# Shaping a minibinder for a CENP-V/GFA domain protein

The target is a CENP-V/GFA domain-containing protein from Pseudomonadota: MLTGSCLCTAIQYQIAMSDQIEKMVFCHCQRCRKWSGSAFNSAVQINSEAFTILSGRDKLKKFSVNGVNRFFCSECGSNLYTSRDSMPNIYRLRAGTLNTAIYPQQKIHIYTQSKANWDSVCDGGLQFDENII

The starting binder is a helical miniprotein of 72 residues: GIEERKRAVVAEVAAHNPKFADLFYQFADEVMEAYNAGDEEGLEEAFNYYSQFFDDPDDNELLMDLWWYLQQ

The two are predicted to dock like this:
């Protein structure tokens, strides 16, 4: 059982899954950088059926573009997760909002061709350039 | 079972993206085959090969989400 919250703790959630994470994804695309305000987005894929908002659901807001739904806290702005209309049973959780420690076995970097020029990938994880021609 | 859930997700992705439906089915077959065989090189090759057919970053992110989902 994993637990997490936004910065102001108004939204609290739990996830019925193991803390032994098979894969963790770091997305370096510009959309992920803008939404995170950071060099990349750190994500764990979760089954939406395992995800439960324990409190503060009325504070959860959504920003939707092109079938991608970005959920955040309306009080503090913390970005919590995304869903896709084409994959509604899957959420991509912002791992930085977890209060529970997790132990990823594999770290995967995607869109490294778009990475912030001031940051370096040093963790030995698998990297995909995502060359779109 | 998990295989049935995987196929249902692939079908939903294809239904939302009819222009690319055949590519998503082909991709899924290759990823699932490679995953079931423990073929890590095959997993990477499948993503690299199929990502070249999607010029919209949103479609490439969907392909990556599916690639990730199928590896369980």
């Amino acid at each position: 059982m994993l637990t997490g919250s936004c910065l102001c703790t108004a939204i609290q959630y739990q996830i019925a899954m193991s803390d032994q994470i098979e894969k963790m994804v770091f997305c370096h695309c510009q959309r992920c950088r803008k939404w995170s305000g950071s060099a990349f987005n750190s994500a764990v894929q979760i089954n939406s059926e395992a995800f439960t908002i324990l409190s503060g659901r009325d504070k959860l807001k959504k920003f939707s573009v092109n079938g991608v739904n970005r959920f955040f806290c309306s009080e503090c702005g913390s970005n919590l997760y995304t869903s896709r209309d084409s994959m509604p049973n899957i959420y991509r959780l912002r791992a930085g909002t977890l209060n529970t420690a997790i132990y990823p076995q594999q770290k995967i970097h995607i869109y490294t061709q778009s990475k912030a020029n001031w940051d370096s990938v040093c963790d030995g994880g698998l990297q995909f350039d995502e060359n779109i021609i | 079972g998990i295989e049935e859930r995987k196929r249902a997700v692939v079908a939903e992705v294809a239904a939302h993206n009819p222009k690319f439906a055949d590519l998503f089915y082909q991709f899924a077959d290759e990823v699932m085959e490679a995953y079931n065989a423990g073929d890590e090189e095959g997993l990477e090759e499948a993503f690299n090969y199929y990502s070249q057919f999607f010029d919209d970053p949103d479609d490439n992110e969907l392909l990556m989400d599916l690639w990730w989902y199928l590896q369980q």

The target site spans several strands, the loops at D85–N89 and D129–I133, and a helix bearing R31. Every structure and binding effect described here is calculated, not measured. Each design makes a few replacements in the best design so far, initially the starting binder, which has no reliably modelled position on the target.

## Helix 1 and its surroundings

The first design, E12Q/L62N/W68Y, alters helices 1 and 4, where no original contacts can be assigned. It is computed to be unfavorable. The binder still finds no definite placement, so contacts cannot explain the result.

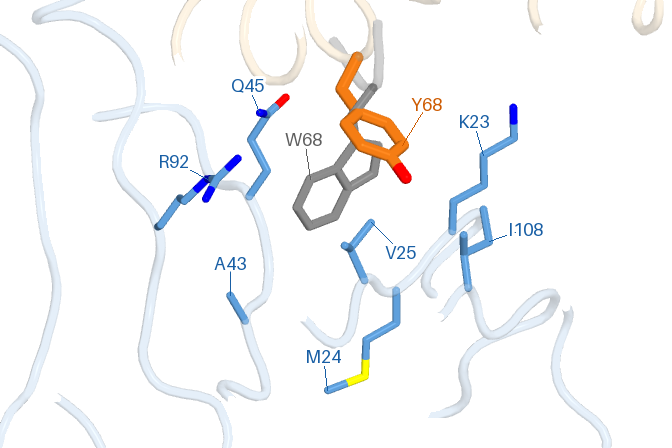
W68Y near target K23, V25, Q45 and R92, with the old side chain gray, the new one orange and target residues blue. Throughout, dashed lines are the polar contacts of just the one model drawn; the text follows the consensus of the predictions, so the two can differ.

R5L/H16Y changes two helix 1 residues, also without known partners. The pair is predicted to impair binding. Docking remains uncertain, and the starting binder stays.

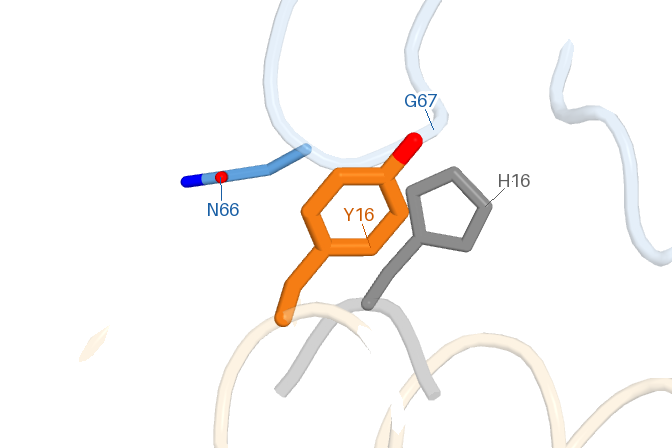
H16Y near target N66 and G67, with the old binder laid onto the new pose.

V9T/E12Y/H16F replaces three residues along one face of helix 1, again with no established contacts. Predicted binding improves greatly, making this the best design so far. The binder now has a defined position: T9 touches target M87 and hydrogen-bonds to N89, Y12 lies against S86 and P88, and F16 against D85 and S86. The rings probably give this loop a broad surface to rest on, though no single replacement can be credited.

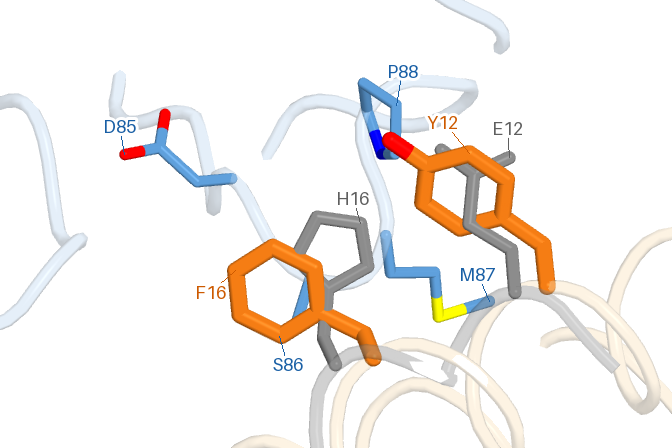
E12Y and H16F beside target D85, S86, M87 and P88.

## Helices 3 and 4 along the target's strands

In E44L/S51W/D65Y, the outgoing E44 rests on target L126 and F128, and S51 grazes I132. Binder D65 forms salt bridges with target R84 and R92, touches I90 and has a backbone hydrogen bond with Q45. The combination is computed to be highly unfavorable and is dropped. The binding mode becomes uncertain, plausibly because tyrosine cannot balance the arginines' charge, although the other replacements may contribute.

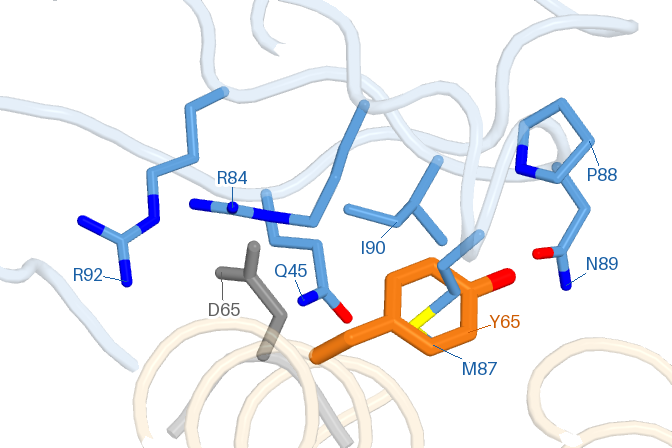
D65Y near target Q45, R84, I90 and R92, with the variant laid onto the earlier design's pose.

F16Y/N48R changes the ring lying on target D85 and S86 and the asparagine touching F128. A large gain in binding is predicted, and both replacements are kept. Y16 retains its partners, while R48 contacts F128 and hydrogen-bonds to the backbone of Q127. Binder F47 and S51 now reach target E130, though P57 loses a backbone hydrogen bond with Y111. Arginine's long reach may secure helix 3, but the added hydroxyl of Y16 could also matter.

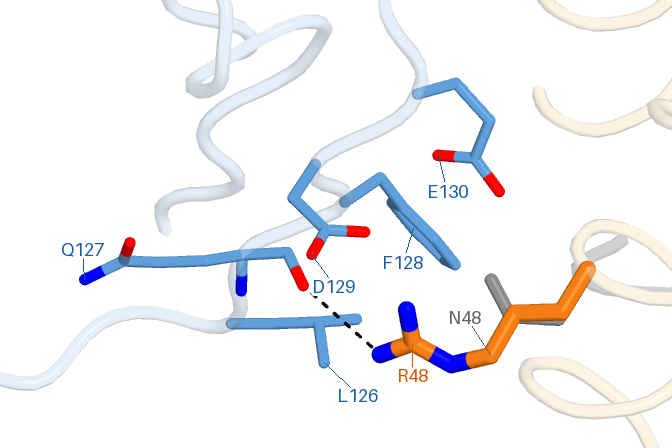
N48R alongside target L126, Q127, F128, D129 and E130.

R48N/M64E/D65S removes that arginine, the methionine contacting target I110 and F128, and the aspartate paired with R84 and R92. This is predicted to impair binding severely. No dependable placement remains, and the design is discarded. Putting a charge against a hydrophobic patch while removing one beside arginines is probably costly on both counts.

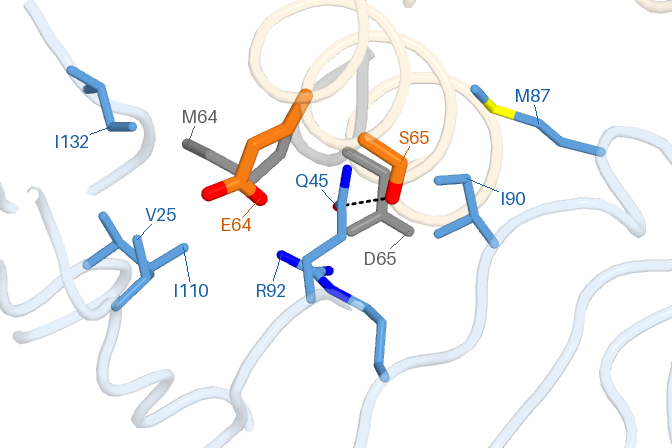
D65S and M64E among target V25, Q45, I90, R92 and I110.

R48N/M64Y replaces the same residues at Q127, F128 and I110 but leaves binder D65 alone. It too is computed to be strongly unfavorable and is set aside. The binder shifts: N48 moves to target I133, Y64 meets V25, Q45 and I132, and F47 and S51 lose E130. Either the shorter side chain at 48 or the polar tip of Y64 could dislodge it from F128.

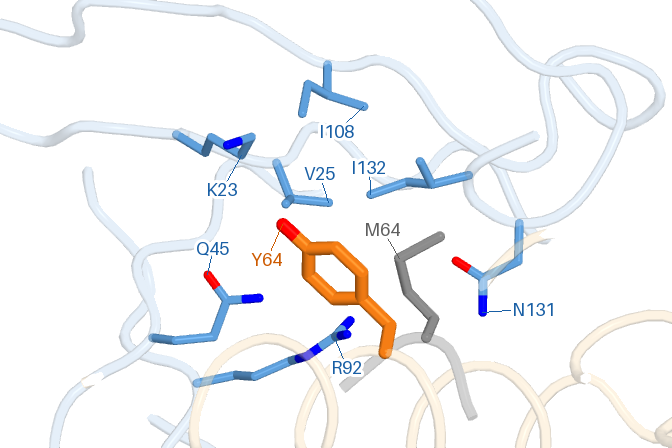
M64Y near target V25, Q45, R92, I108 and I132.

## Helix 4 and the R31–Y111 region

R5S/P57Y/E61Y involves R5, which has no persistent partner, and P57, which touches target I132. Binder E61 forms salt bridges with target R31, R84 and R92 and contacts Y111 and I132. The computed effect is unfavorable, so nothing is retained. S5 remains free, Y57 spreads over target C29, R31, I132 and I133, and Y61 lies against R84 and R92, hydrogen-bonding to the latter. These contacts seem not to repay the lost charge, even with binder D58 now pairing with R84.

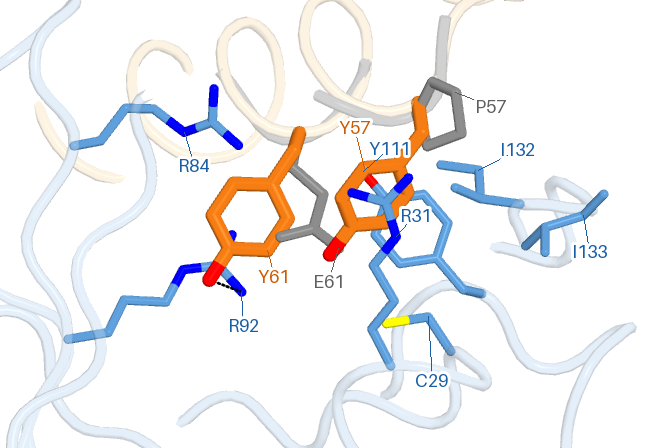
E61Y and P57Y among target C29, R31, R84, R92, Y111, I132 and I133.

M64F/W68L changes the methionine on target I110 and F128 and a tryptophan covering K23, V25, A43–Q45 and R92. Binding is predicted to improve, and this becomes the best design so far. F64 adds target V25 and I108 to its contacts, while L68 touches only K23 and Q45. Binder E40 gains a salt bridge with K23, and L66 reaches M87. Phenylalanine may fill the hydrophobic patch better, with the smaller leucine making room.

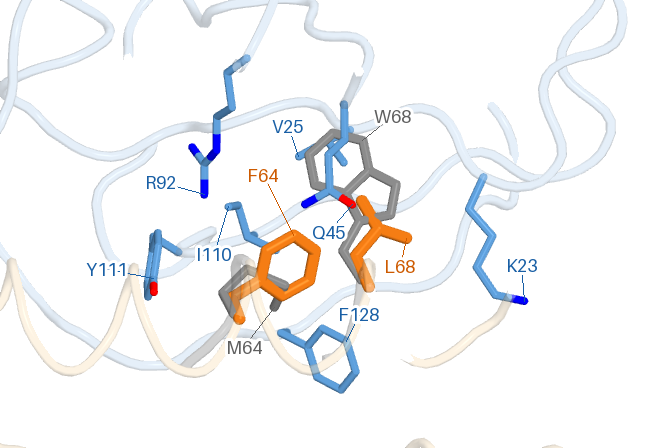
W68L and M64F near target K23, V25, Q45, I110 and F128.

## Charged positions at the interface

E61K/Q71M reverses the charge facing target R31, R84 and R92 and replaces a glutamine hydrogen-bonded to K23. The pair is predicted to impair binding sharply and is not kept. The complex loses its defined arrangement, likely because the arginines repel lysine.

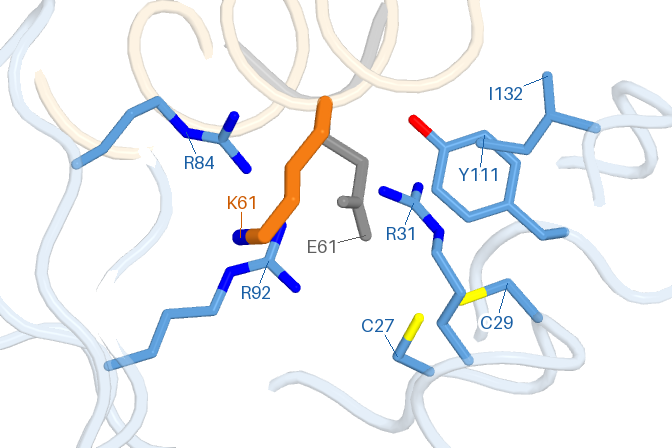
E61K near target R31, R84, R92 and Y111, with the variant laid onto the earlier design's pose.

E40R/D65E alters the partner of target K23 and lengthens the acid paired with R84 and R92. The result is computed to be very unfavorable, with no trustworthy docking, and the design is dropped. R40 may repel K23, or glutamate may fit poorly where aspartate sits; these explanations cannot be separated.

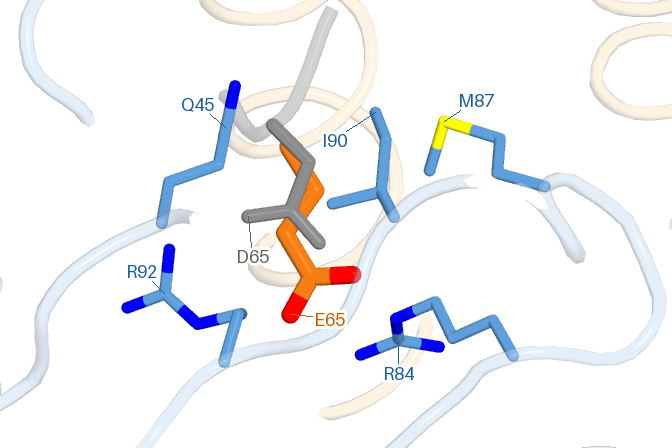
D65E among target Q45, R84, M87, I90 and R92.

E40Y/R48A/E61K changes the residues engaging target K23, the Q127 backbone and the arginine cluster, respectively. Predicted binding falls steeply, leaving the best design so far in place. Again the binder has no clear position, consistent with losing several polar anchors at once.

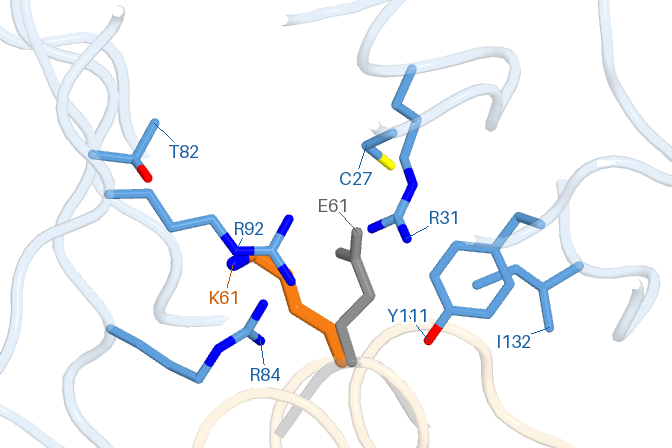
E61K near target R31, R84 and R92, with the variant laid onto the earlier design's pose.

## The D85–N89 loop and the far side of the site

Y12R/V13Q/Y69N replaces Y12 on target S86 and P88, V13 on M87, and Y69 on M87 and I90. It is computed to be highly unfavorable and is discarded. R12 hydrogen-bonds to target N89 and Q13 to the backbone of S86, but R12 no longer touches S86 and N69 loses M87. New hydrogen bonds apparently cannot substitute for nonpolar cover over this loop.

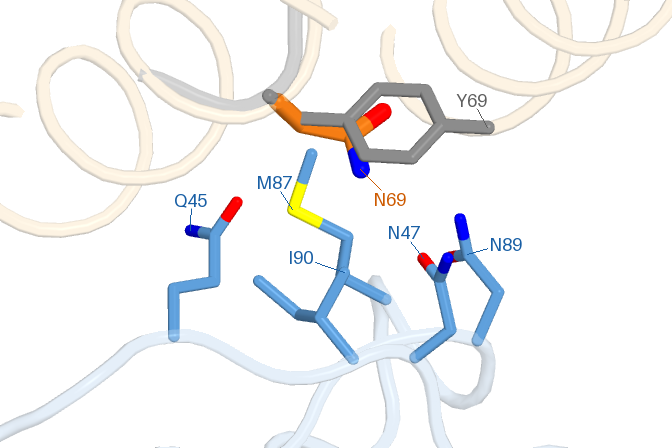
Y69N near target Q45, N47, M87, N89 and I90.

P57W/E61Y puts rings in place of the proline on target I132 and the glutamate among the arginines. This is predicted to impair binding, so neither stays. W57 contacts target C29, R31, Y111 and I133, while Y61 touches C27, R84, R92, I110 and Y111 and hydrogen-bonds to R92. As with the earlier Y61, broader contact probably fails to offset the missing salt bridges.

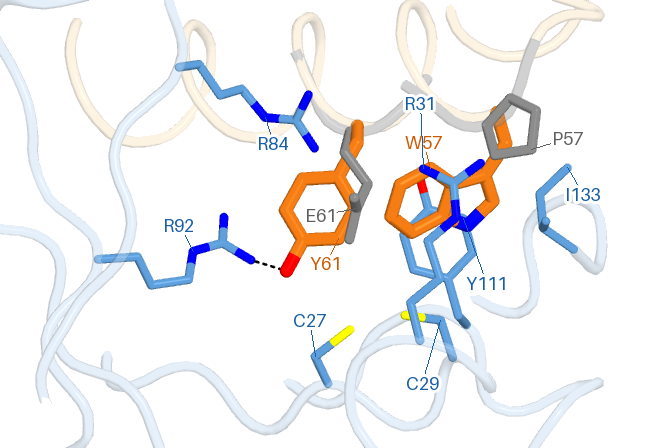
E61Y and P57W among target C27, C29, R31, R84, R92, Y111 and I133.

R48Q/L62R changes the arginine at target Q127 and F128 and the leucine nestled against R84, S86 and M87. Calculation predicts a large loss of binding, and both are rejected. Q48 only brushes F128, and binder S51 loses E130. R62 hydrogen-bonds to target S86 but leaves R84 and M87. Weaker anchoring of helix 3 and a positive charge near R84 may both contribute.

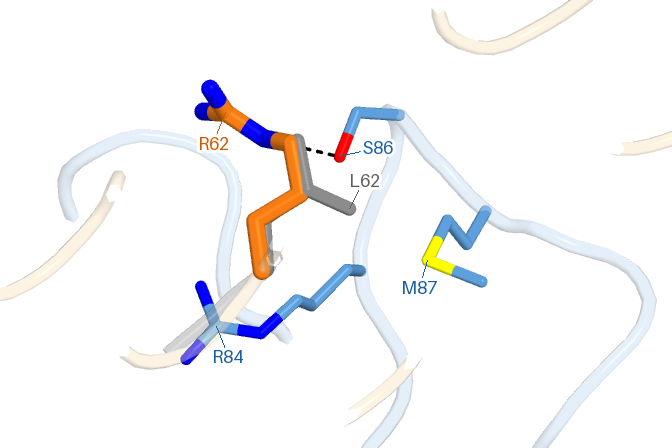
L62R beside target R84, S86 and M87.

S51K/F64M replaces the serine hydrogen-bonded to target E130 and the ring on V25, I108, I110 and F128. The pair is computed to be unfavorable and is not adopted. K51 forms a salt bridge with E130 and a hydrogen bond to the D129 backbone, but M64 loses I108 and binder N60 loses Y111. Those losses may outweigh the new charge pair.

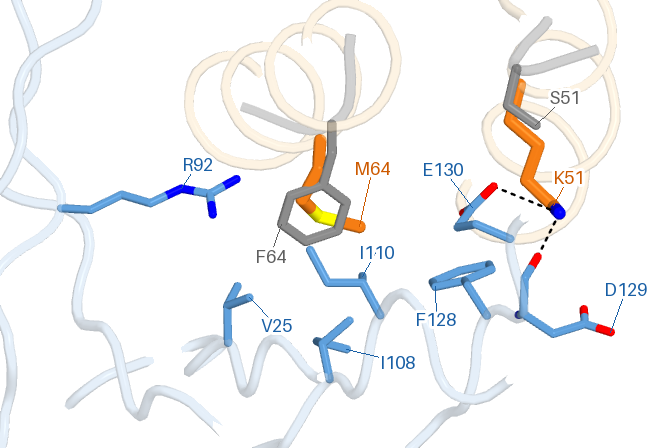
F64M and S51K near target V25, I108, I110, F128, D129 and E130.

## What this target wants from a binder

The best design overall carries V9T/E12Y/H16Y/N48R/M64F/W68L. It has a confidently modelled interface and is predicted to bind far better than the start.

Its sequence is: GIEERKRATVAYVAAYNPKFADLFYQFADEVMEAYNAGDEEGLEEAFRYYSQFFDDPDDNELLFDLWLYLQQ

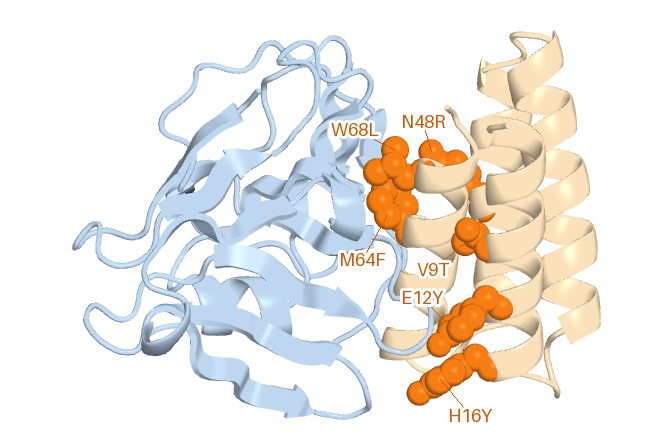
The final complex, with the target pale blue, the binder pale orange and side chains that differ from the start as orange spheres.

Because replacements come in groups, these preferences are inferences. The predictions favor acids at binder positions 61 and 65, facing the target's cluster of R31, R84 and R92, with aspartate specifically at 65. Binder E40 likewise complements target K23.

Over the target's D85–N89 loop, they favor aromatic rings at binder positions 12 and 16, threonine at 9, and nonpolar cover for M87 from V13, L62 and Y69. The patch of V25, I108, I110 and F128 appears best served by binder F64, accompanied by the smaller L68. On helix 3, they favor arginine at 48 to reach the target's Q127 backbone, with S51 meeting E130.

The predictions argue against placing positive charge near the target's arginines, trading salt bridges for bulky rings, shortening R48, or putting polar groups at position 64. Additional contacts alone do not ensure better predicted binding.